The target is a Roadblock/LAMTOR2 domain-containing protein from Cardiobacteriaceae: MATLEDYREKAFVNYCKAALTTFVEETPGVEAVLISTLDGFEITACSRDRDNTESVANLAAVGSSLFALGSSLATQFDLGASRSITIDNEKGKVYIQSISGGENNTLILMLESDQQAMLAHILYGSKKLSDSIGKRLSLMR

The starting design is a 66-residue minibinder: PSQEELEELAELFAEVLRRIFPNAEVVVRPVQEPDGTIWFIADLAFIDEGLPPENWPKMRIYIRIN

Computed backbone of the complex, before any changes:
Amino acid sequence: MATLEDYREKAFVNYCKAALTTFVEETPGVEAVLISTLDGFEITACSRDRDNTESVANLAAVGSSLFALGSSLATQFDLGASRSITIDNEKGKVYIQSISGGENNTLILMLESDQQAMLAHILYGSKKLSDSIGKRLSLMR
Amino acid sequence: PSQEELEELAELFAEVLRRIFPNAEVVVRPVQEPDGTIWFIADLAFIDEGLPPENWPKMRIYIRIN
């Protein structure tokens, strides 16, 4: 029988999935978006089910390691607190940023897009996602 | 941070990128803006022995720290 804590975890995952789905629907050119832990474990994802999303998703899956390394090195050298990564090539873009739910409560937002996606829309939508999900995450503890 | 420290960081990023993309030539350079924002700009060229180097697929990675 599921405990109350199990239900809260499922509700959070469902909330994230719905938010990601809306983001993909509202942001032309975004092909996939996912939320993971700092360790690289996927929480949930949404995609447009395109063949090339697997190769770019593999790039996004290793991007969490690059993001974590950058954060560790930035802290070690007393550099700024805010971090994002943008990867750009002929086939599209990958964007990676943190979702903060407070102390020791950080997830990673990663997305892939084609070249037609406007970076400004990606940045705006990603901020909305990270703010809303981070707020929900902080309420969970 | 000193220019020397930023160049050391850039090389650490390059080493990580070479592990992630072992078939790529990788160059990383730092850029510091007057407001304190730091960028590491990585240029990758994916080795394809069937093509001249200028035609190798390219990727650019911007790492922003603010």

The target site comprises a largely hydrophobic helical surface (V62 to F77), a loop (L79 and G80) and an exposed strand (A81 to N89). The binder lays its first helix against the helical surface and pairs its third strand with the target strand. No experimental data are used, so structures and binding outcomes are all computational predictions. Each candidate mutates the best binder so far, called the parent sequence, and replaces it only if predicted to bind better.

## Candidate 1: V16A/R60P

Relative to the parent sequence, V16A/R60P weakens the predicted association. Originally, V16 rests on target L69 and R60 forms a backbone hydrogen bond with target D88; the variant cannot be placed reliably. Proline lacks an amide hydrogen and may disrupt strand pairing, although neither mutation is isolated.

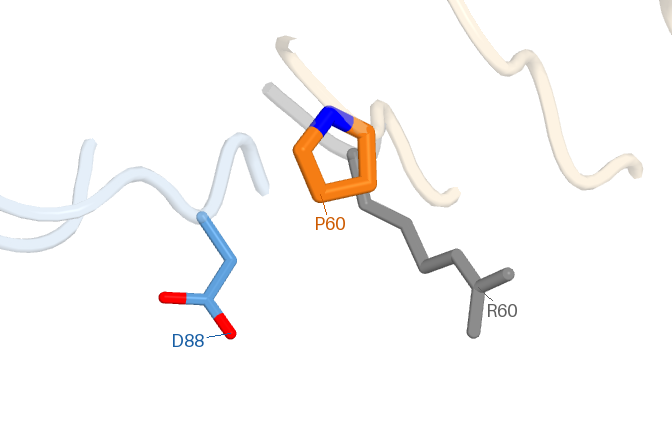
R60P near target D88, with the old side chain gray, the new one orange and the target blue. Only one of the repeated predictions is pictured each time, with dashes for its possible hydrogen bonds; the text follows the consensus of the predictions, so the two can differ.

## Candidate 2: R60E/I65R

With R60E/I65R, the binder is predicted to bind much more loosely. No dependable complex emerges. Arginine puts a charge where I65 meets target L79 and G80, while glutamate may repel target D88, so either could contribute.

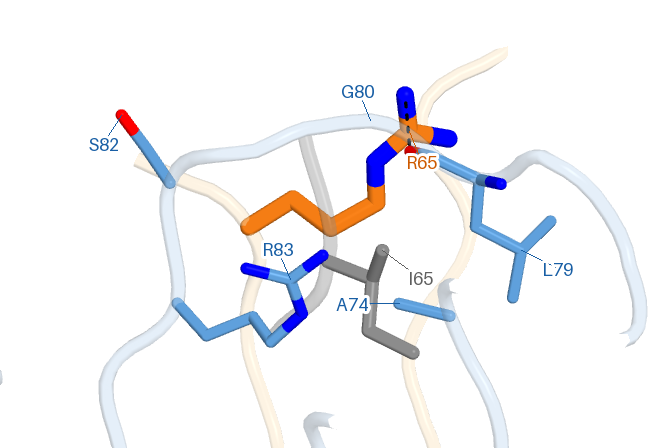
I65R with target A74, L79, G80, S82 and R83.

## Candidate 3: L17I/R64E

The modelled grip of L17I/R64E tightens greatly, and both mutations are carried forward. Binder residue 17 only grazes target L66 before and after. E64 keeps the backbone bond to target S84, adds one to target R83, lies against both and makes a further hydrogen bond to the serine. Replacing a positive charge with a negative one beside the target arginine plausibly helps, but the gain belongs to the pair.

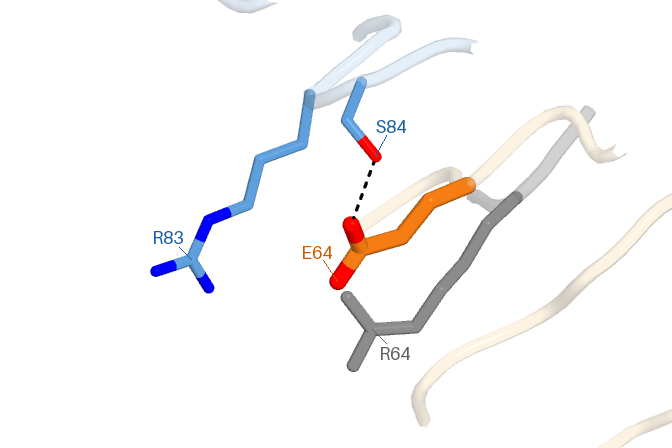
R64E beside target R83 and S84.

## Candidate 4: E5D/E64W

Compared with the parent sequence, E5D/E64W greatly weakens the predicted association. In the parent sequence, E5 lies against target F77 and E64 engages target R83 and S84. The variant's placement is uncertain, perhaps because aspartate has less reach or because tryptophan trades charge for bulk.

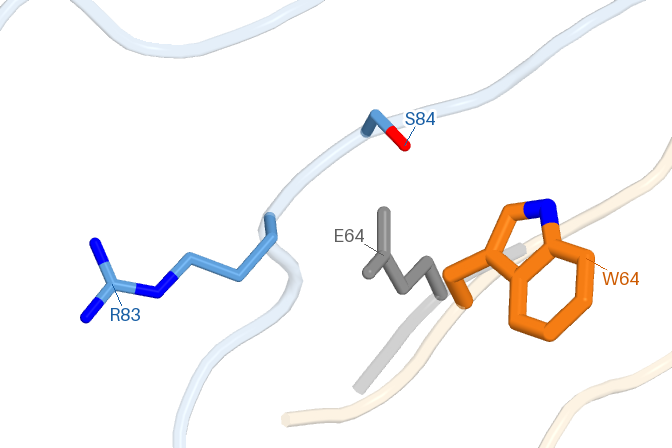
E64W beside target R83 and S84.

## Candidate 5: P57K/M59H

The P57K/M59H binder is expected to bind far more loosely. P57 only brushes target E90, whereas M59 rests on target I87 and N89; their replacements yield no trustworthy arrangement. Losing either proline's loop rigidity or methionine's flexible nonpolar chain could be responsible.

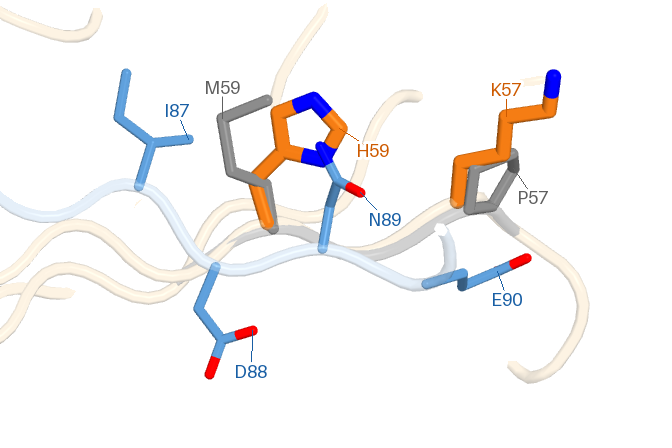
P57K/M59H with target I87, D88, N89 and E90.

## Candidate 6: R60G

The predicted grip of R60G tightens, making this the parent sequence. Glycine preserves arginine's backbone bond to target D88, so pairing here apparently needs no side chain. The unchanged contacts do not explain the gain.

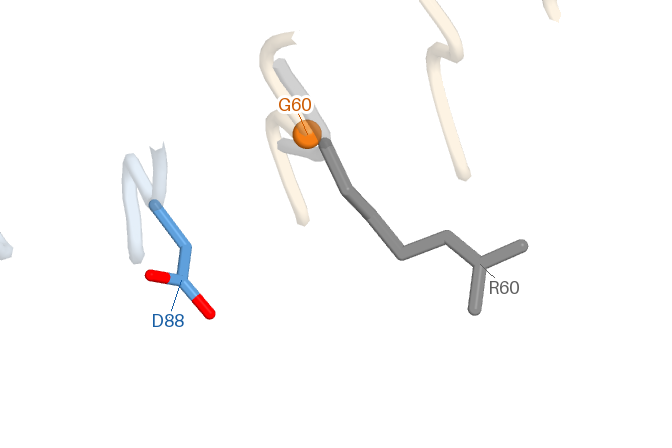
R60G opposite target D88.

## Candidate 7: E64Q

Relative to the parent sequence, E64Q weakens the computed association. Glutamine retains the hydrogen bonds to target R83 and S84 but loses packing against the serine. Because the two side chains are similar in size, the result suggests that glutamate's charge matters.

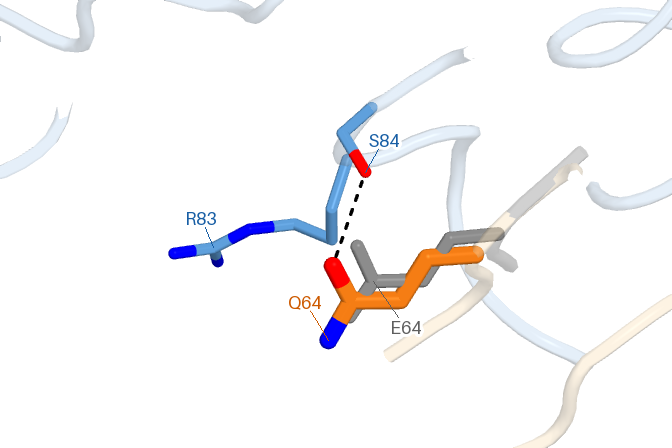
E64Q beside target R83 and S84.

## Candidate 8: P1V/F13L

With P1V/F13L, predicted binding is much looser. Binder residue 1 still meets target L79, but residue 13 exchanges target G70 for L69 while retaining L73. Binder L9 and L12 lose target L73, and binder I20 loses target V62, suggesting a less well seated helix.

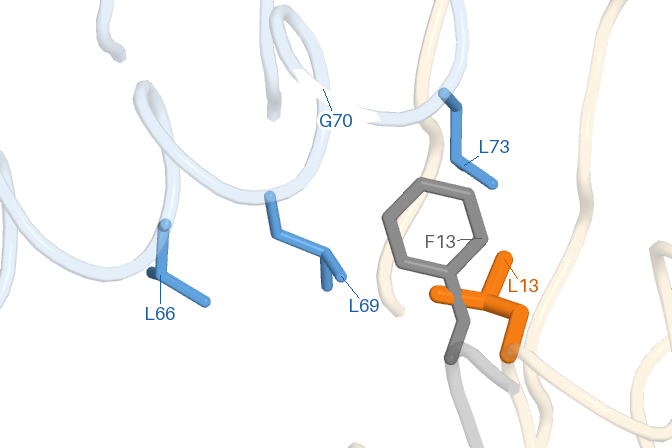
F13L among target L66, L69, G70 and L73.

## Candidate 9: Y62E

The modelled grip of Y62E loosens. The backbone bond to target T86 survives, but packing against it disappears. Binder I20 and F21 also leave target V62, and binder M59 leaves target N89. The aromatic ring probably covers the threonine better than a carboxylate can.

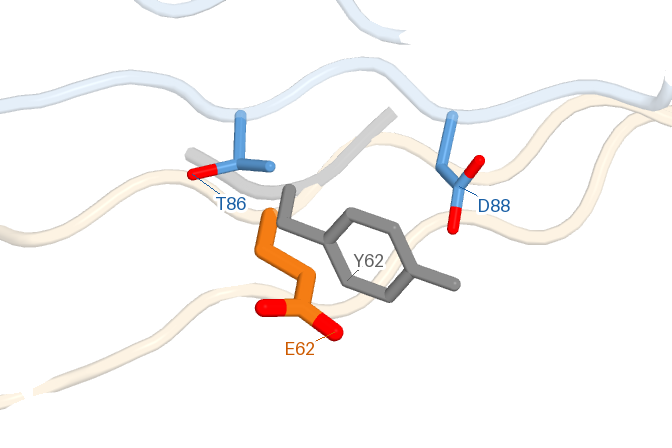
Y62E near target T86 and D88.

## Candidate 10: F13L

On its own, F13L greatly weakens the predicted association. Contact again shifts from target G70 to L69, and new contacts with target L79 and R83 accompany losses at target V62, L66 and A81. A glycine leaves a hollow on a helix, which phenylalanine likely fills better than leucine. This mutation could therefore account for candidate 8.

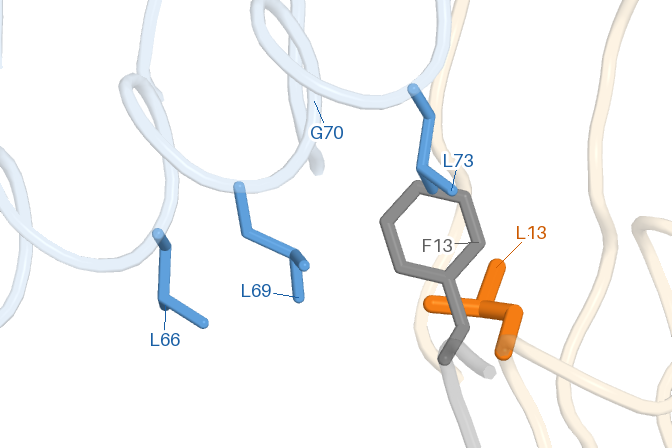
F13L with target L66, L69, G70 and L73.

## Candidate 11: F21L

The F21L binder is predicted to bind far more loosely. F21 reaches from a loop to target V62, whereas leucine makes no lasting target contact. Binder E64 and I65 also lose some packing, so the ring may help position the wider interface.

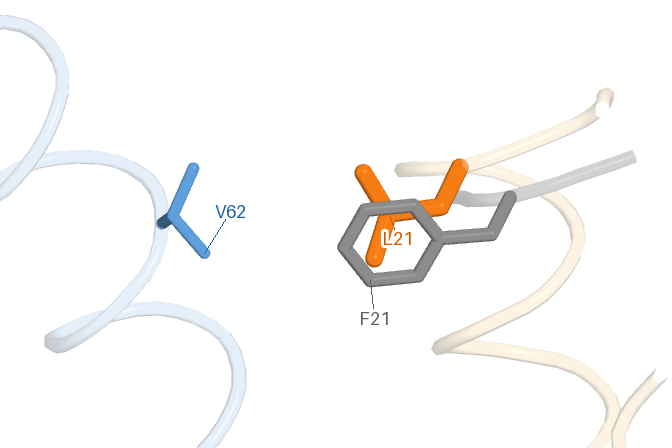
F21L near target V62.

## Candidate 12: I17V

The computed grip of I17V loosens sharply. In the current parent sequence I17 rests on target L66, a contact valine fails to maintain. Binder I20 and F21 lose target V62, and binder I61 loses target L66, suggesting that one missing carbon unsettles a hydrophobic cluster.

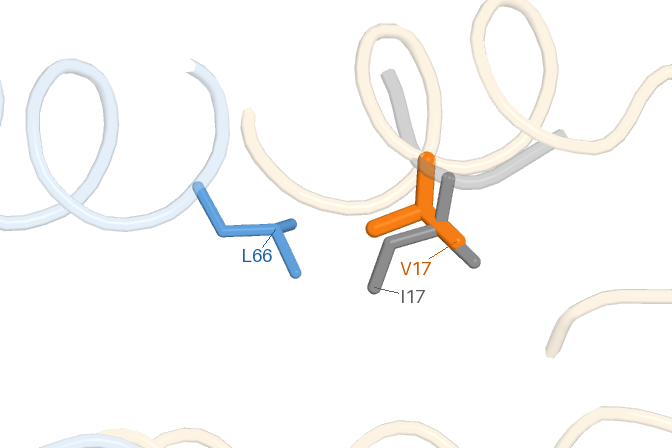
I17V near target L66.

## Candidate 13: L6F/E64D

Against the parent sequence, L6F/E64D greatly weakens the predicted association. No reliable binding geometry remains. Phenylalanine adds bulk where L6 only skims target L79, and aspartate may be too short to reproduce the contacts of E64 with target R83 and S84. The two effects cannot be separated.

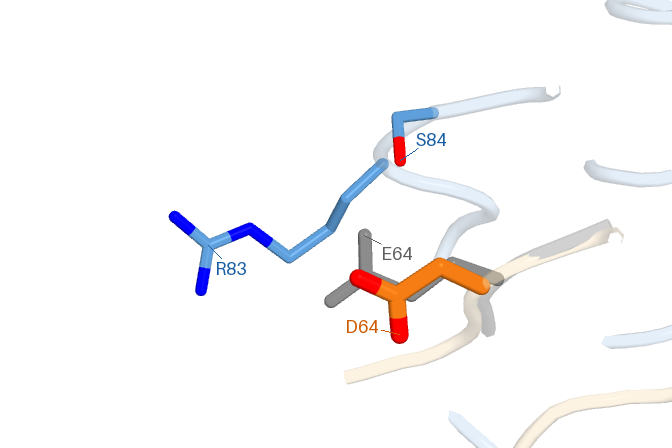
E64D beside target R83 and S84.

## Candidate 14: I63V

With I63V, binding is expected to be much looser. Valine still touches target I85, but the contacts with target V62 and L66 made by binder I20, F21 and I61 disappear. The longer isoleucine seems to support packing beyond its immediate partner.

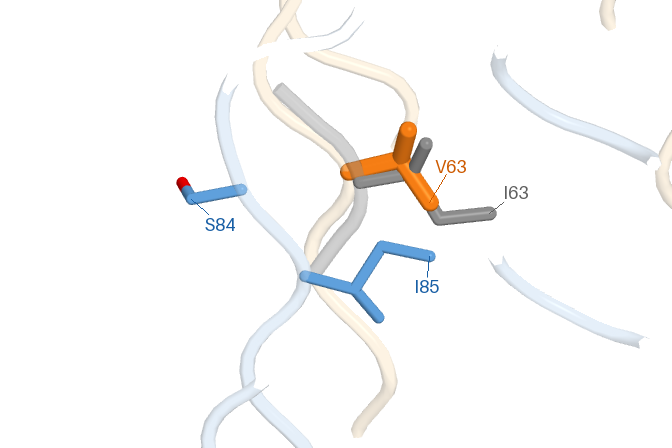
I63V with target S84 and I85.

## Candidate 15: E8D/L9D

The predicted grip of E8D/L9D loosens markedly. Beforehand, E8 leans on target F77 and L9 on target L73 and F77; afterwards, the complex is too uncertain to read. Aspartate likely suits this nonpolar patch poorly and may also destabilize the binder helix.

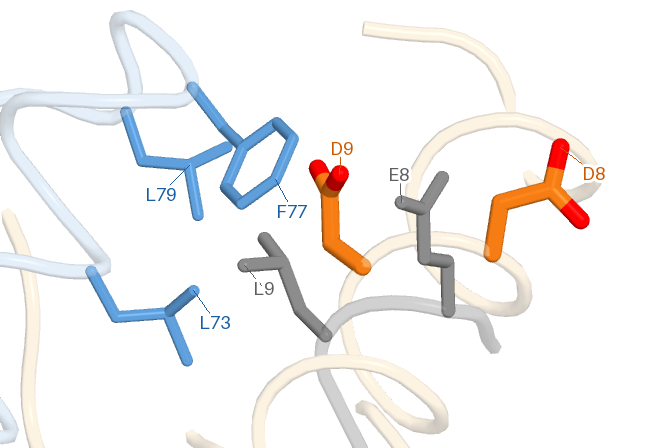
E8D/L9D with target L73, F77 and L79.

## Candidate 16: L9V/V16G

Relative to the parent sequence, L9V/V16G strengthens the predicted association, and both mutations are kept. V9 retains target L73 and F77 and adds L79, while G16 gives up most contact with target L69. Among other shifts, binder F40 gains target L79 and binder I20 moves from target V62 to S65. Smaller side chains may let the helix settle differently, but neither mutation can be credited alone.

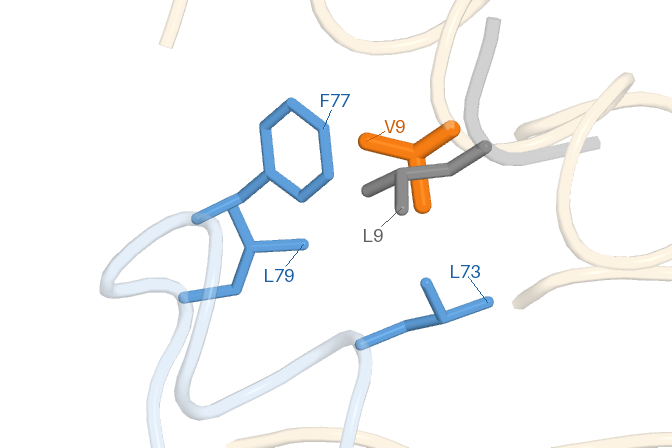
L9V with target L73, F77 and L79.

## Candidate 17: E64R/I65F

The E64R/I65F binder is predicted to bind more loosely. Of glutamate's contacts, R64 keeps only the backbone bond to target S84. F65 retains target A74 and L79 but trades G80 for G70 and R83, while binder P1, E5 and V9 lose contacts. Charge repulsion and crowding are both plausible causes.

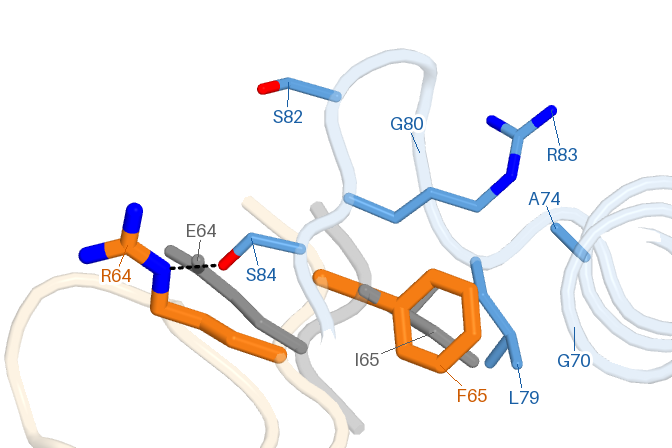
E64R/I65F with target G70, A74, L79, G80, R83 and S84.

## Candidate 18: I17F/I65L

The modelled grip of I17F/I65L loosens. F17 presses on target L66 and L69, which I17 now only brushes, but binder I61 loses target L66. L65 exchanges target G80 for S82. The ring may displace a neighbour, or leucine may fit the loop less well.

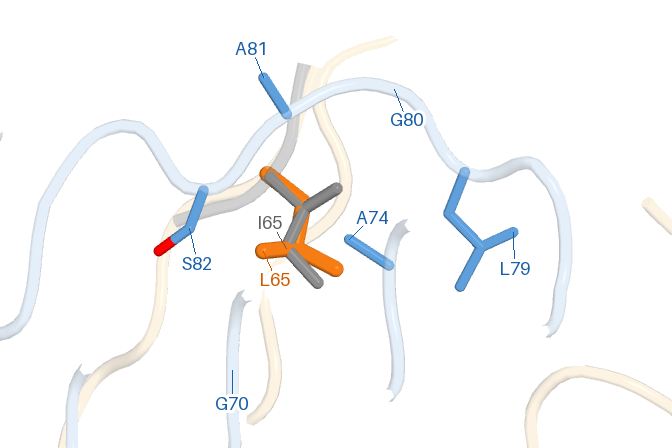
I65L with target A74, L79, G80 and S82.

## Candidate 19: E5K/G60R

Relative to the parent sequence, E5K/G60R leaves the predicted association about the same and is not adopted. K5 lies against target F77 as glutamate does, and R60 keeps the backbone bond to target D88. Reversing R60G carries no evident cost in this setting, which the contacts do not explain.

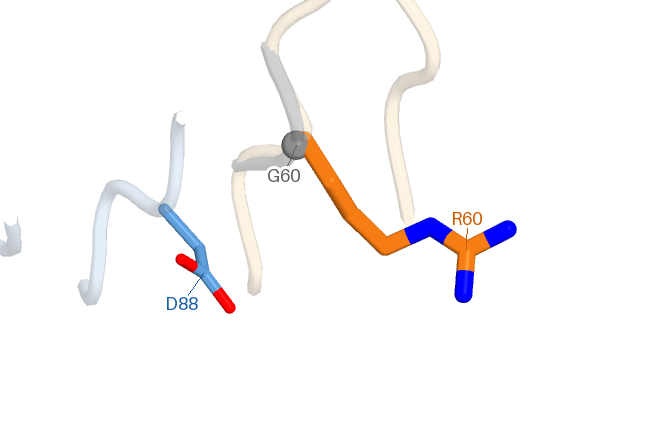
G60R opposite target D88.

## Final design and target preferences

The best design is candidate 16, which carries L9V/V16G/L17I/R60G/R64E and is predicted to bind far better than the start: PSQEELEEVAELFAEGIRRIFPNAEVVVRPVQEPDGTIWFIADLAFIDEGLPPENWPKMGIYIEIN

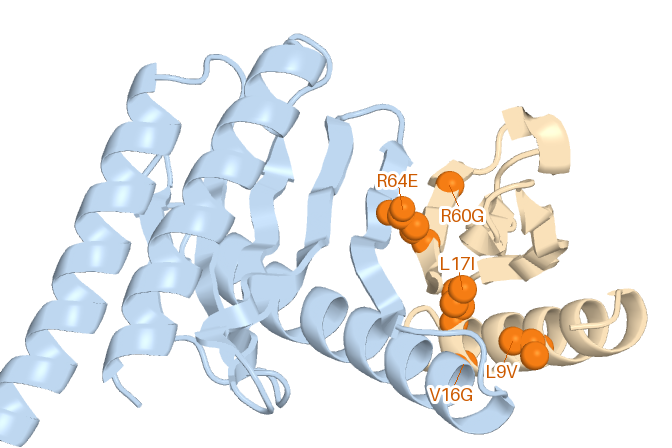
The final complex, with the target pale blue, the binder pale orange and side chains that differ from the start as orange spheres.

The predictions favor a binder strand, residues 59 to 66, that pairs with the target backbone from A81 to D88. Along it, they favor nonpolar M59 and I61 at target I87, aromatic Y62 at target T86, I63 at target I85, and I65 against the target loop. Glutamate is the preferred residue at binder position 64, beside target R83 and S84, whereas position 60 interacts through its backbone.

On the helical side, the predictions favor aromatic F13 over target G70, aromatic F21 at target V62, isoleucine at binder position 17, and nonpolar V9 and L12 against target L73 and F77. They disfavor shrinking binder residues 13, 17, 21 or 63, neutralizing E64, or replacing Y62 with glutamate. Less certainly, since the evidence comes from paired mutations, they argue against proline in the pairing strand and charge at binder positions 9 and 65.